Side-chain swaps in a nanobody against a Virgibacillus transglutaminase-like protein

The starting design is a 112-residue nanobody that sits against a transglutaminase-like superfamily protein from Virgibacillus chiguensis, using all three CDRs and part of its framework. All structures and binding effects here are computed predictions, and none has been measured.

Target: MKKMYIFILLYINLILFDIRLNRRGFNELFSNYSLRYEYPKQLRQVNFTDSRLKKEIETFFEIMDVAIAWYPRKADCLHKTLLGYRYLRKKFSIPVYMVVGVRKFPFEAHAWLKIENDDFFDSEIDTSYLQIILNSNNIVRLGK

Starting nanobody: EVQLVESGGGLVQAGGSLRLSCVASGITLSNNLMAWYRQPPGNERDWVATIGPGYIDYADSVKGRFTVSRDNAKNTLYLQMNSLEPEDTATYYCWDFGYDIWGQGTLVTVSS

Predicted starting complex, target first:
Amino acid sequence: MKKMYIFILLYINLILFDIRLNRRGFNELFSNYSLRYEYPKQLRQVNFTDSRLKKEIETFFEIMDVAIAWYPRKADCLHKTLLGYRYLRKKFSIPVYMVVGVRKFPFEAHAWLKIENDDFFDSEIDTSYLQIILNSNNIVRLGK
Amino acid sequence: EVQLVESGGGLVQAGGSLRLSCVASGITLSNNLMAWYRQPPGNERDWVATIGPGYIDYADSVKGRFTVSRDNAKNTLYLQMNSLEPEDTATYYCWDFGYDIWGQGTLVTVSS
């Protein structure tokens, strides 16, 4: 029952995210999320030995993956990254940051979460070959 | 409805120039990470150029001849193609990373 409630909430947030993406574009949305969720100012030290916190986070992302799979539009790395960034920072005060990286041969682009110098998730994609081109910690205001 | 529509393709002599346009509707491009790809007849789709916030890069085969740019006010991505060669003959597609959506393509034919 709790999982169904979380799924419905996440699915609604996928729809709202797409509306914002369509209206504002990726770069503005990335910048807005970076600035809006830099709060709280007192970021939690990550304690991966806290099994309850770890389970809660794992359950959230499992449900997110199911919601993305049922979503009729492509809702892959970017949706998961921005919604995960919001959730982890807002609810858990975990100091993750968002990145977008590219590689040239073959050309690929991915978005994901990091903490300190490590990827936040176990990635099936080798991110070591990706050049980071956007980083939420280093957002530069355009038109300064 | 979210769409990318390419235009500006056609037949051109080797050494000539074309400018392709990719107009977005239903989404705002606003410095999004976007790319041009091309698919030569009977071949796989190849990457051509990418533009993003503070980022521009080109495939080695087009570097120095092609220029990617955009006009956020017109919600349009451009590809200026100069010094065209017969090997540049392909259907050219634009792509948006944020939405993972492709245009329908515009055919470029370069005759010798």

Numbering runs sequentially along each chain, without an antibody scheme. CDR1 lies along the target's mostly helical stretch from Asn22 to Asn27. CDR2 covers target strand residues Val102, Ile133 and Leu134, while the binder's Asp57 and Asp60 form salt bridges with target Lys104. From CDR3, Phe97 reaches a largely nonpolar pocket, and Asp100 pairs with target Lys74. Each step is compared with the working design, the best so far.

1. Y55I brings a large predicted loss. In CDR2, Tyr55 rests on target Val102 and Ile133, but with isoleucine the complex cannot be modelled reliably. A shorter, branched side chain probably cannot cover these strands as the flat ring does.

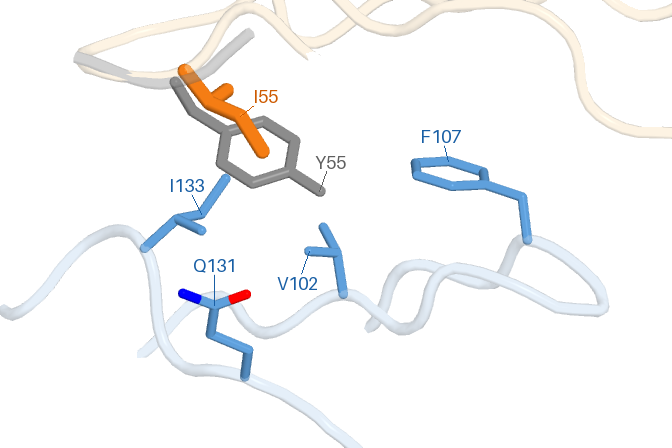
Y55I beside target Val102, Phe107, Gln131 and Ile133, with the old side chain gray, the new one orange and target residues blue. The close-ups each come from a single predicted structure, whose polar contacts are dashed; the text counts only contacts that most of the models share.

2. I27T+F97Y lowers predicted affinity. Ile27 in CDR1 leans on target Asn22, which threonine only grazes. Tyr97 gains a hydrogen bond to the target's Ala111 backbone and meets Leu78, but gives up Phe26, Cys77 and Val100. Both swaps add polarity and shed packing, so either could be responsible.

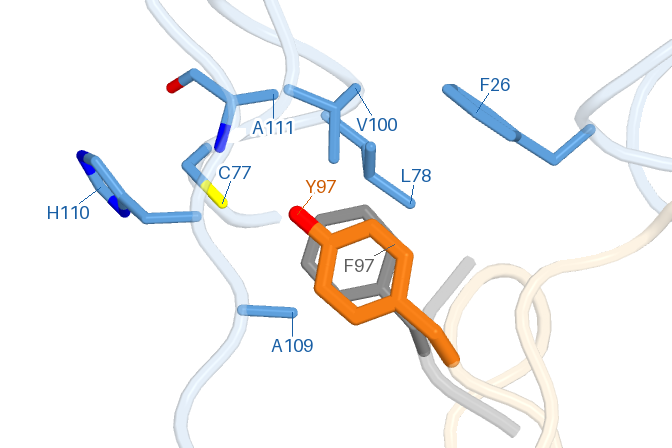
F97Y among target Phe26, Cys77, Leu78, Val100 and Ala109 to Ala111.

3. G26S leaves predicted affinity about the same. Glycine and serine alike only brush target Asn22 from the edge of CDR1, and the working design keeps glycine.

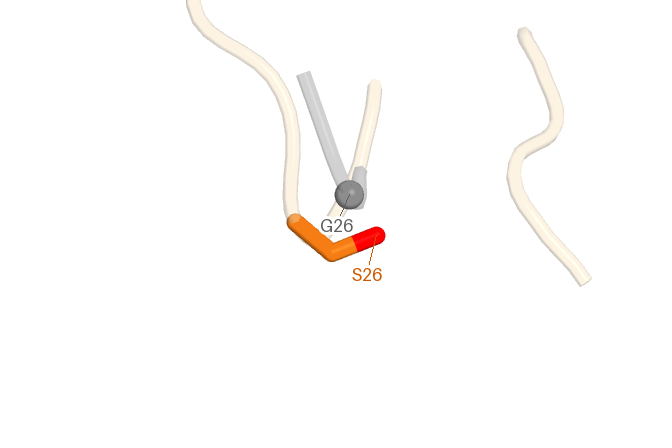
G26S, with no target residue near enough to draw.

4. Y99W is also neutral in the calculation. Tyr99 in CDR3 touches target Leu21 and Asn22 and hydrogen-bonds to Arg73, whereas tryptophan lies along Asn22, Arg24 and Gly25. Gains and losses elsewhere seem to cancel, and the swap is not kept.

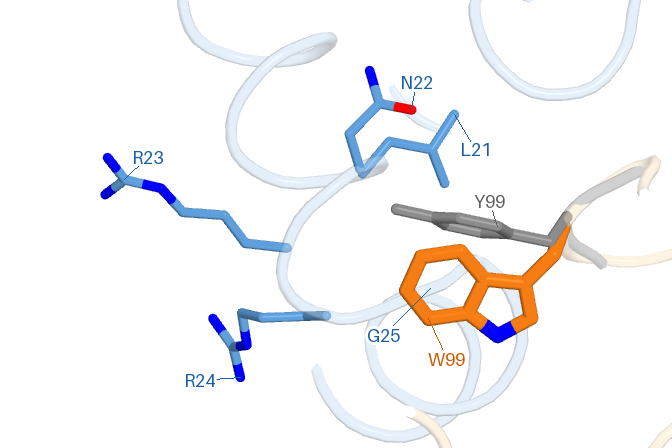
Y99W near target Leu21 to Gly25, with the old binder laid onto the new pose.

5. G98A+Y99N is predicted to strengthen binding. Ala98 settles against target Leu21 and Phe26, where glycine offered almost nothing. Asn99 loses the bond to target Arg73 and only skims Leu21 and Asn22. The new methyl group is a plausible source of the gain, though neither swap is tested alone. Both enter the working design.

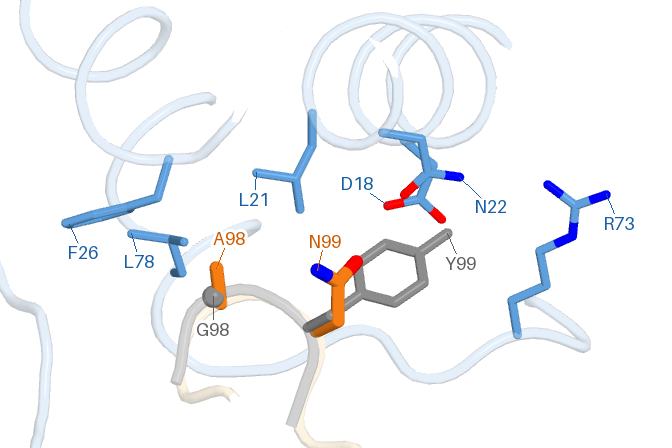
G98A+Y99N with target Leu21, Asn22, Phe26, Arg73 and Leu78.

6. D57Y makes no real difference to predicted affinity. The CDR2 salt bridge to target Lys104 disappears, and the nanobody takes a different pose, with Tyr57 against target Ile133, Leu134, Asn135 and Asn138. Because the pose changes, this says little about the bridge's value in the original arrangement. Asp57 stays.

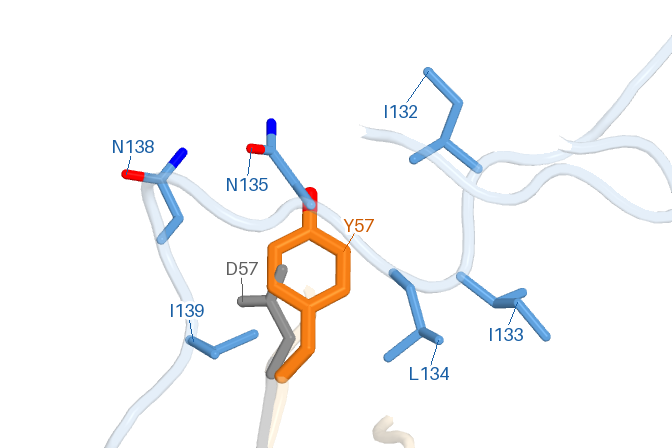
D57Y near target Ile132 to Asn135, Asn138 and Ile139, with the old binder laid onto the new pose.

7. L33F+Y55W+F97K is strongly disfavored by the calculation, and no dependable pose emerges. Leu33 and Tyr55, both against target Ile133, grow bulkier, while lysine brings a charge to the pocket formed by target Val100 and Ala109. Crowding and charge burial are both plausible causes, and cannot be separated here.

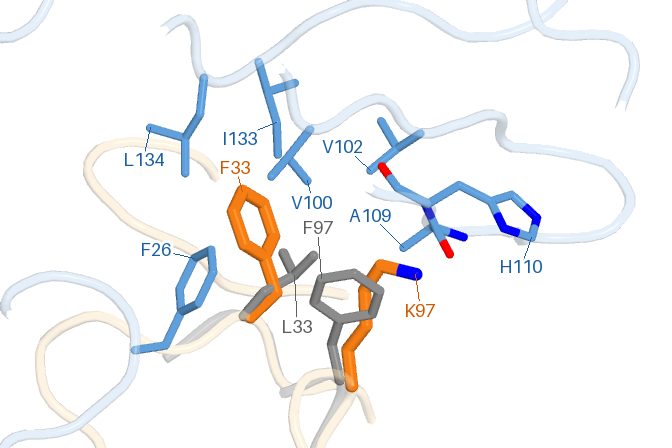
F97K and L33F near target Phe26, Val100, Val102, Ala109, His110, Ile133 and Leu134, with the variant laid onto the earlier pose.

8. F97Y alone gives a predicted loss. Tyrosine again bonds to the target's Ala111 backbone and keeps Ala109, but loses Cys77, Val100 and His110. Satisfying the hydroxyl apparently draws the ring away from its packing, which may also account for step 2.

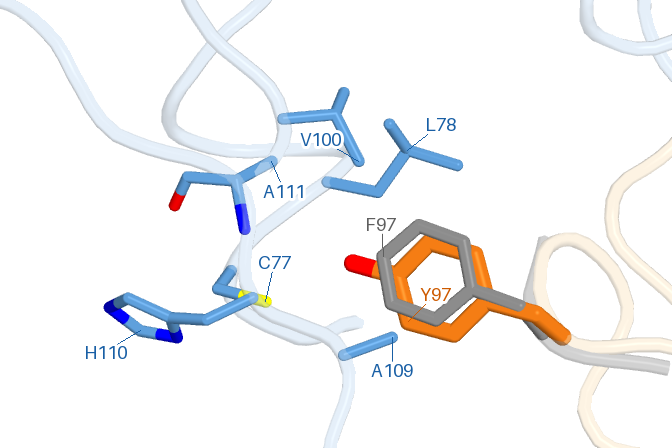
F97Y with target Cys77, Leu78, Val100 and Ala109 to Ala111.

9. With F97W, predicted affinity is higher. Tryptophan keeps target Val100, Ala109 and His110, trades Cys77 for Phe26, Leu78 and Ala111, and hydrogen-bonds to the Ala109 backbone. The indole seems to fill the pocket while donating a bond from the ring itself, so unlike tyrosine it need not sacrifice packing. The binder's Trp95 also comes to meet target Phe107. Trp97 is carried forward.

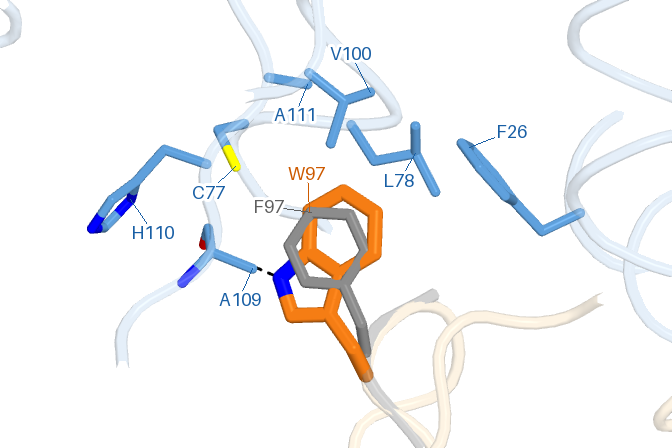
F97W among target Phe26, Cys77, Leu78, Val100 and Ala109 to Ala111.

10. N32S+D57G is predicted to weaken binding. Asn32 in CDR1 lies against target Phe26 and bonds to its backbone, while the shorter serine merely brushes Asn27. Gly57 makes no lasting contact, and the salt bridges from both Asp57 and Asp60 to target Lys104 vanish. Polar anchors go on both sides, so the cost cannot be assigned to one swap.

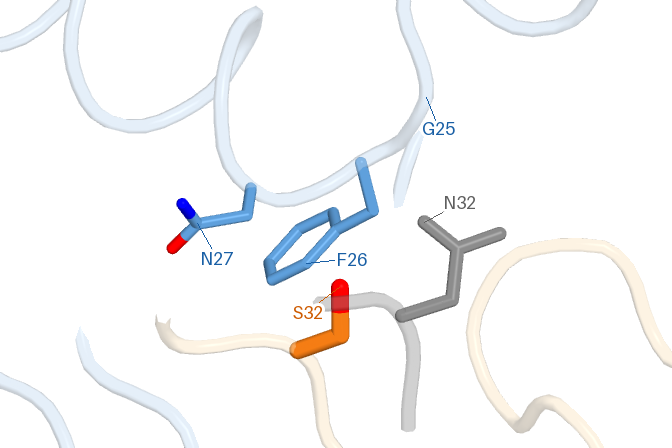
N32S beside target Gly25, Phe26 and Asn27.

11. For N31D+N32S+A98R, predicted affinity is far lower, and the binding position becomes uncertain. The swaps put a charge beside target Asn27, remove the side chain that bonds to Phe26, and place arginine where a methyl group meets Leu21 and Phe26. Arginine looks the poorest fit, but that is an inference.

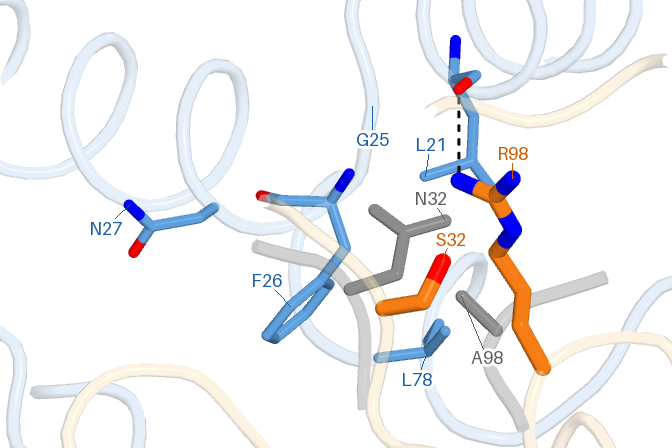
A98R and N32S near target Leu21, Gly25, Phe26, Asn27 and Leu78.

12. G26S+N31Y+W97F is disfavored by the calculation. Ser26 remains peripheral, and Tyr31 touches target Asn27 just as asparagine does. Phe97 regains target Cys77 but loses Phe26, Leu78, Val100, Ala111 and the bond to Ala109. Given steps 3 and 9, removing the tryptophan is the likeliest cause.

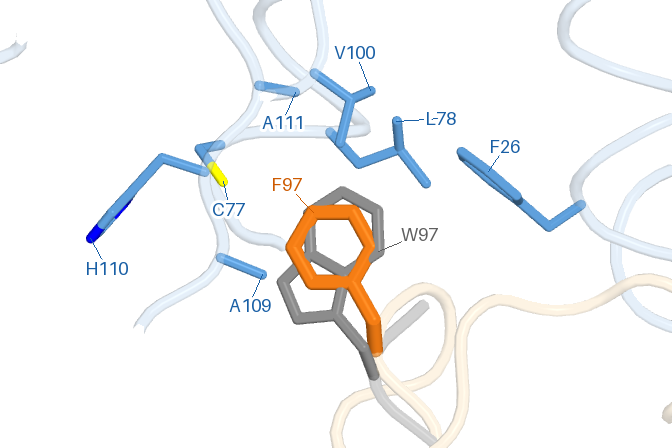
W97F among target Phe26, Cys77, Leu78, Val100 and Ala109 to Ala111.

13. T28I+W97Y produces a predicted loss. In CDR1, Ile28 keeps the main-chain bond to target Asn22 and lies along Arg23 to Gly25, but lacks threonine's bond to the Arg23 backbone. Tyr97 once more bonds to target Ala111 while missing Phe26, Leu78 and Val100. That fits tyrosine's earlier behavior and leaves the effect of Ile28 unknown.

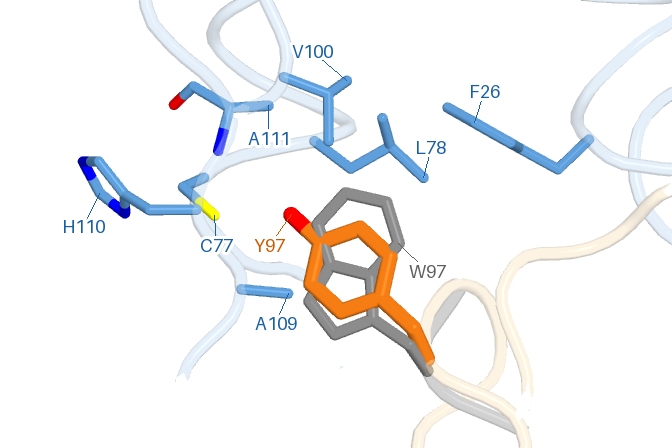
W97Y among target Phe26, Cys77, Leu78, Val100 and Ala109 to Ala111.

14. T50W sharply lowers predicted affinity. Thr50 in CDR2 touches target Phe107, and tryptophan keeps that contact while adding Val102 and Ile133. The contacts do not explain the loss, though the large ring may crowd its neighbors.

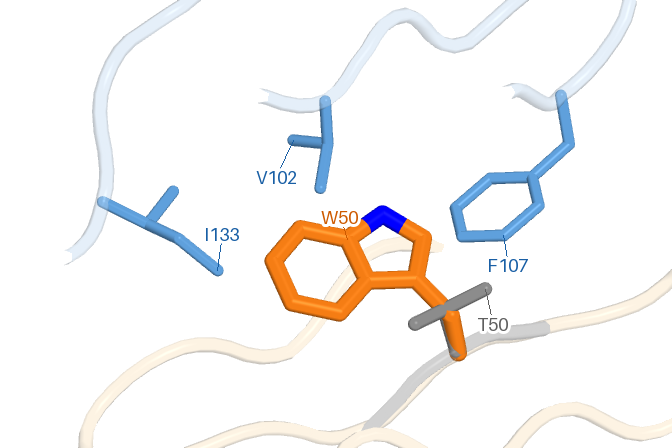
T50W beside target Val102, Phe107 and Ile133.

15. T28N+L29I+G52F yields a predicted gain. Asn28 retains the main-chain bond to target Asn22 but not the bond to Arg23, and residue 29 makes no lasting target contact before or after. In CDR2, Phe52 spans target Phe26, Asn27, Ile133 and Leu134, taking over contacts from the binder's Pro53. This bridge from helix to strand is the likeliest benefit, although no variant isolates it. All three swaps are kept.

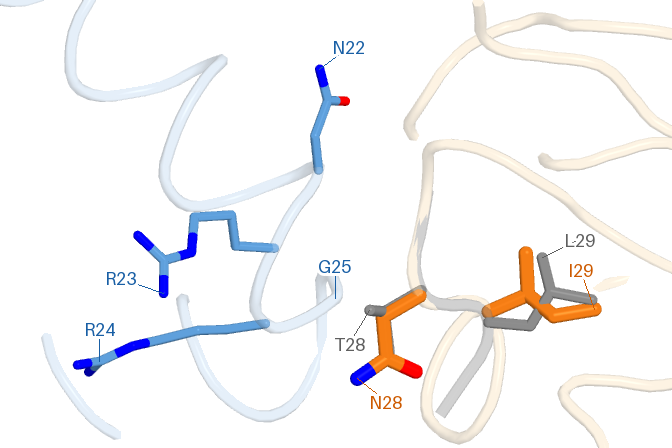
T28N and L29I beside target Asn22 to Gly25.

The best design overall carries T28N+L29I+G52F+F97W+G98A+Y99N. Its predicted affinity is far higher than that of the starting nanobody, and its interface is modelled with confidence.

Final nanobody: EVQLVESGGGLVQAGGSLRLSCVASGINISNNLMAWYRQPPGNERDWVATIFPGYIDYADSVKGRFTVSRDNAKNTLYLQMNSLEPEDTATYYCWDWANDIWGQGTLVTVSS

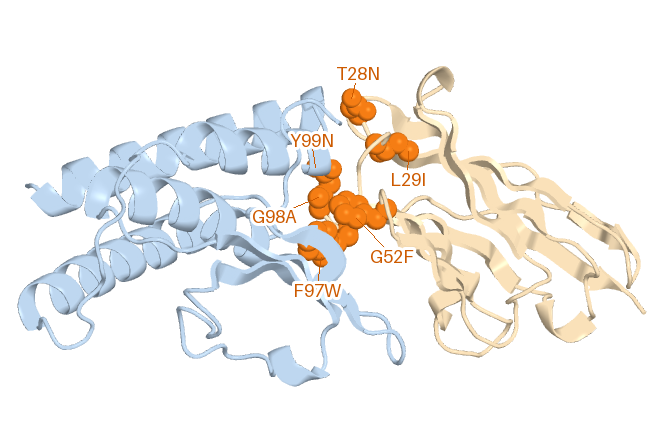
The final complex, with the target pale blue, the binder pale orange and side chains that differ from the start as orange spheres.

Against this target, the predictions favor tryptophan at binder position 97, filling the pocket lined by target Phe26, Leu78, Val100 and Ala109 to Ala111 and bonding to its backbone. Phenylalanine comes next, then tyrosine. They also favor tyrosine at 55 over target Val102 and Ile133, and a small residue such as threonine at 50. Alanine at 98 and phenylalanine at 52 add nonpolar contact around target Phe26, though each is supported only in combination with other swaps.

Around this core, the favored design keeps polar anchors: the main chain of binder residue 28 to target Asn22, Asn32 to the Phe26 backbone, and Asp57 and Asp60 to Lys104. Binder positions 26 and 99 appear tolerant. The calculations argue against isoleucine at 55, tryptophan at 50, and a hydrogen bond at 97 bought at the cost of packing. Less certainly, they warn against long, charged side chains at 97 or 98, and against stripping the anchors at 32 and 57 together.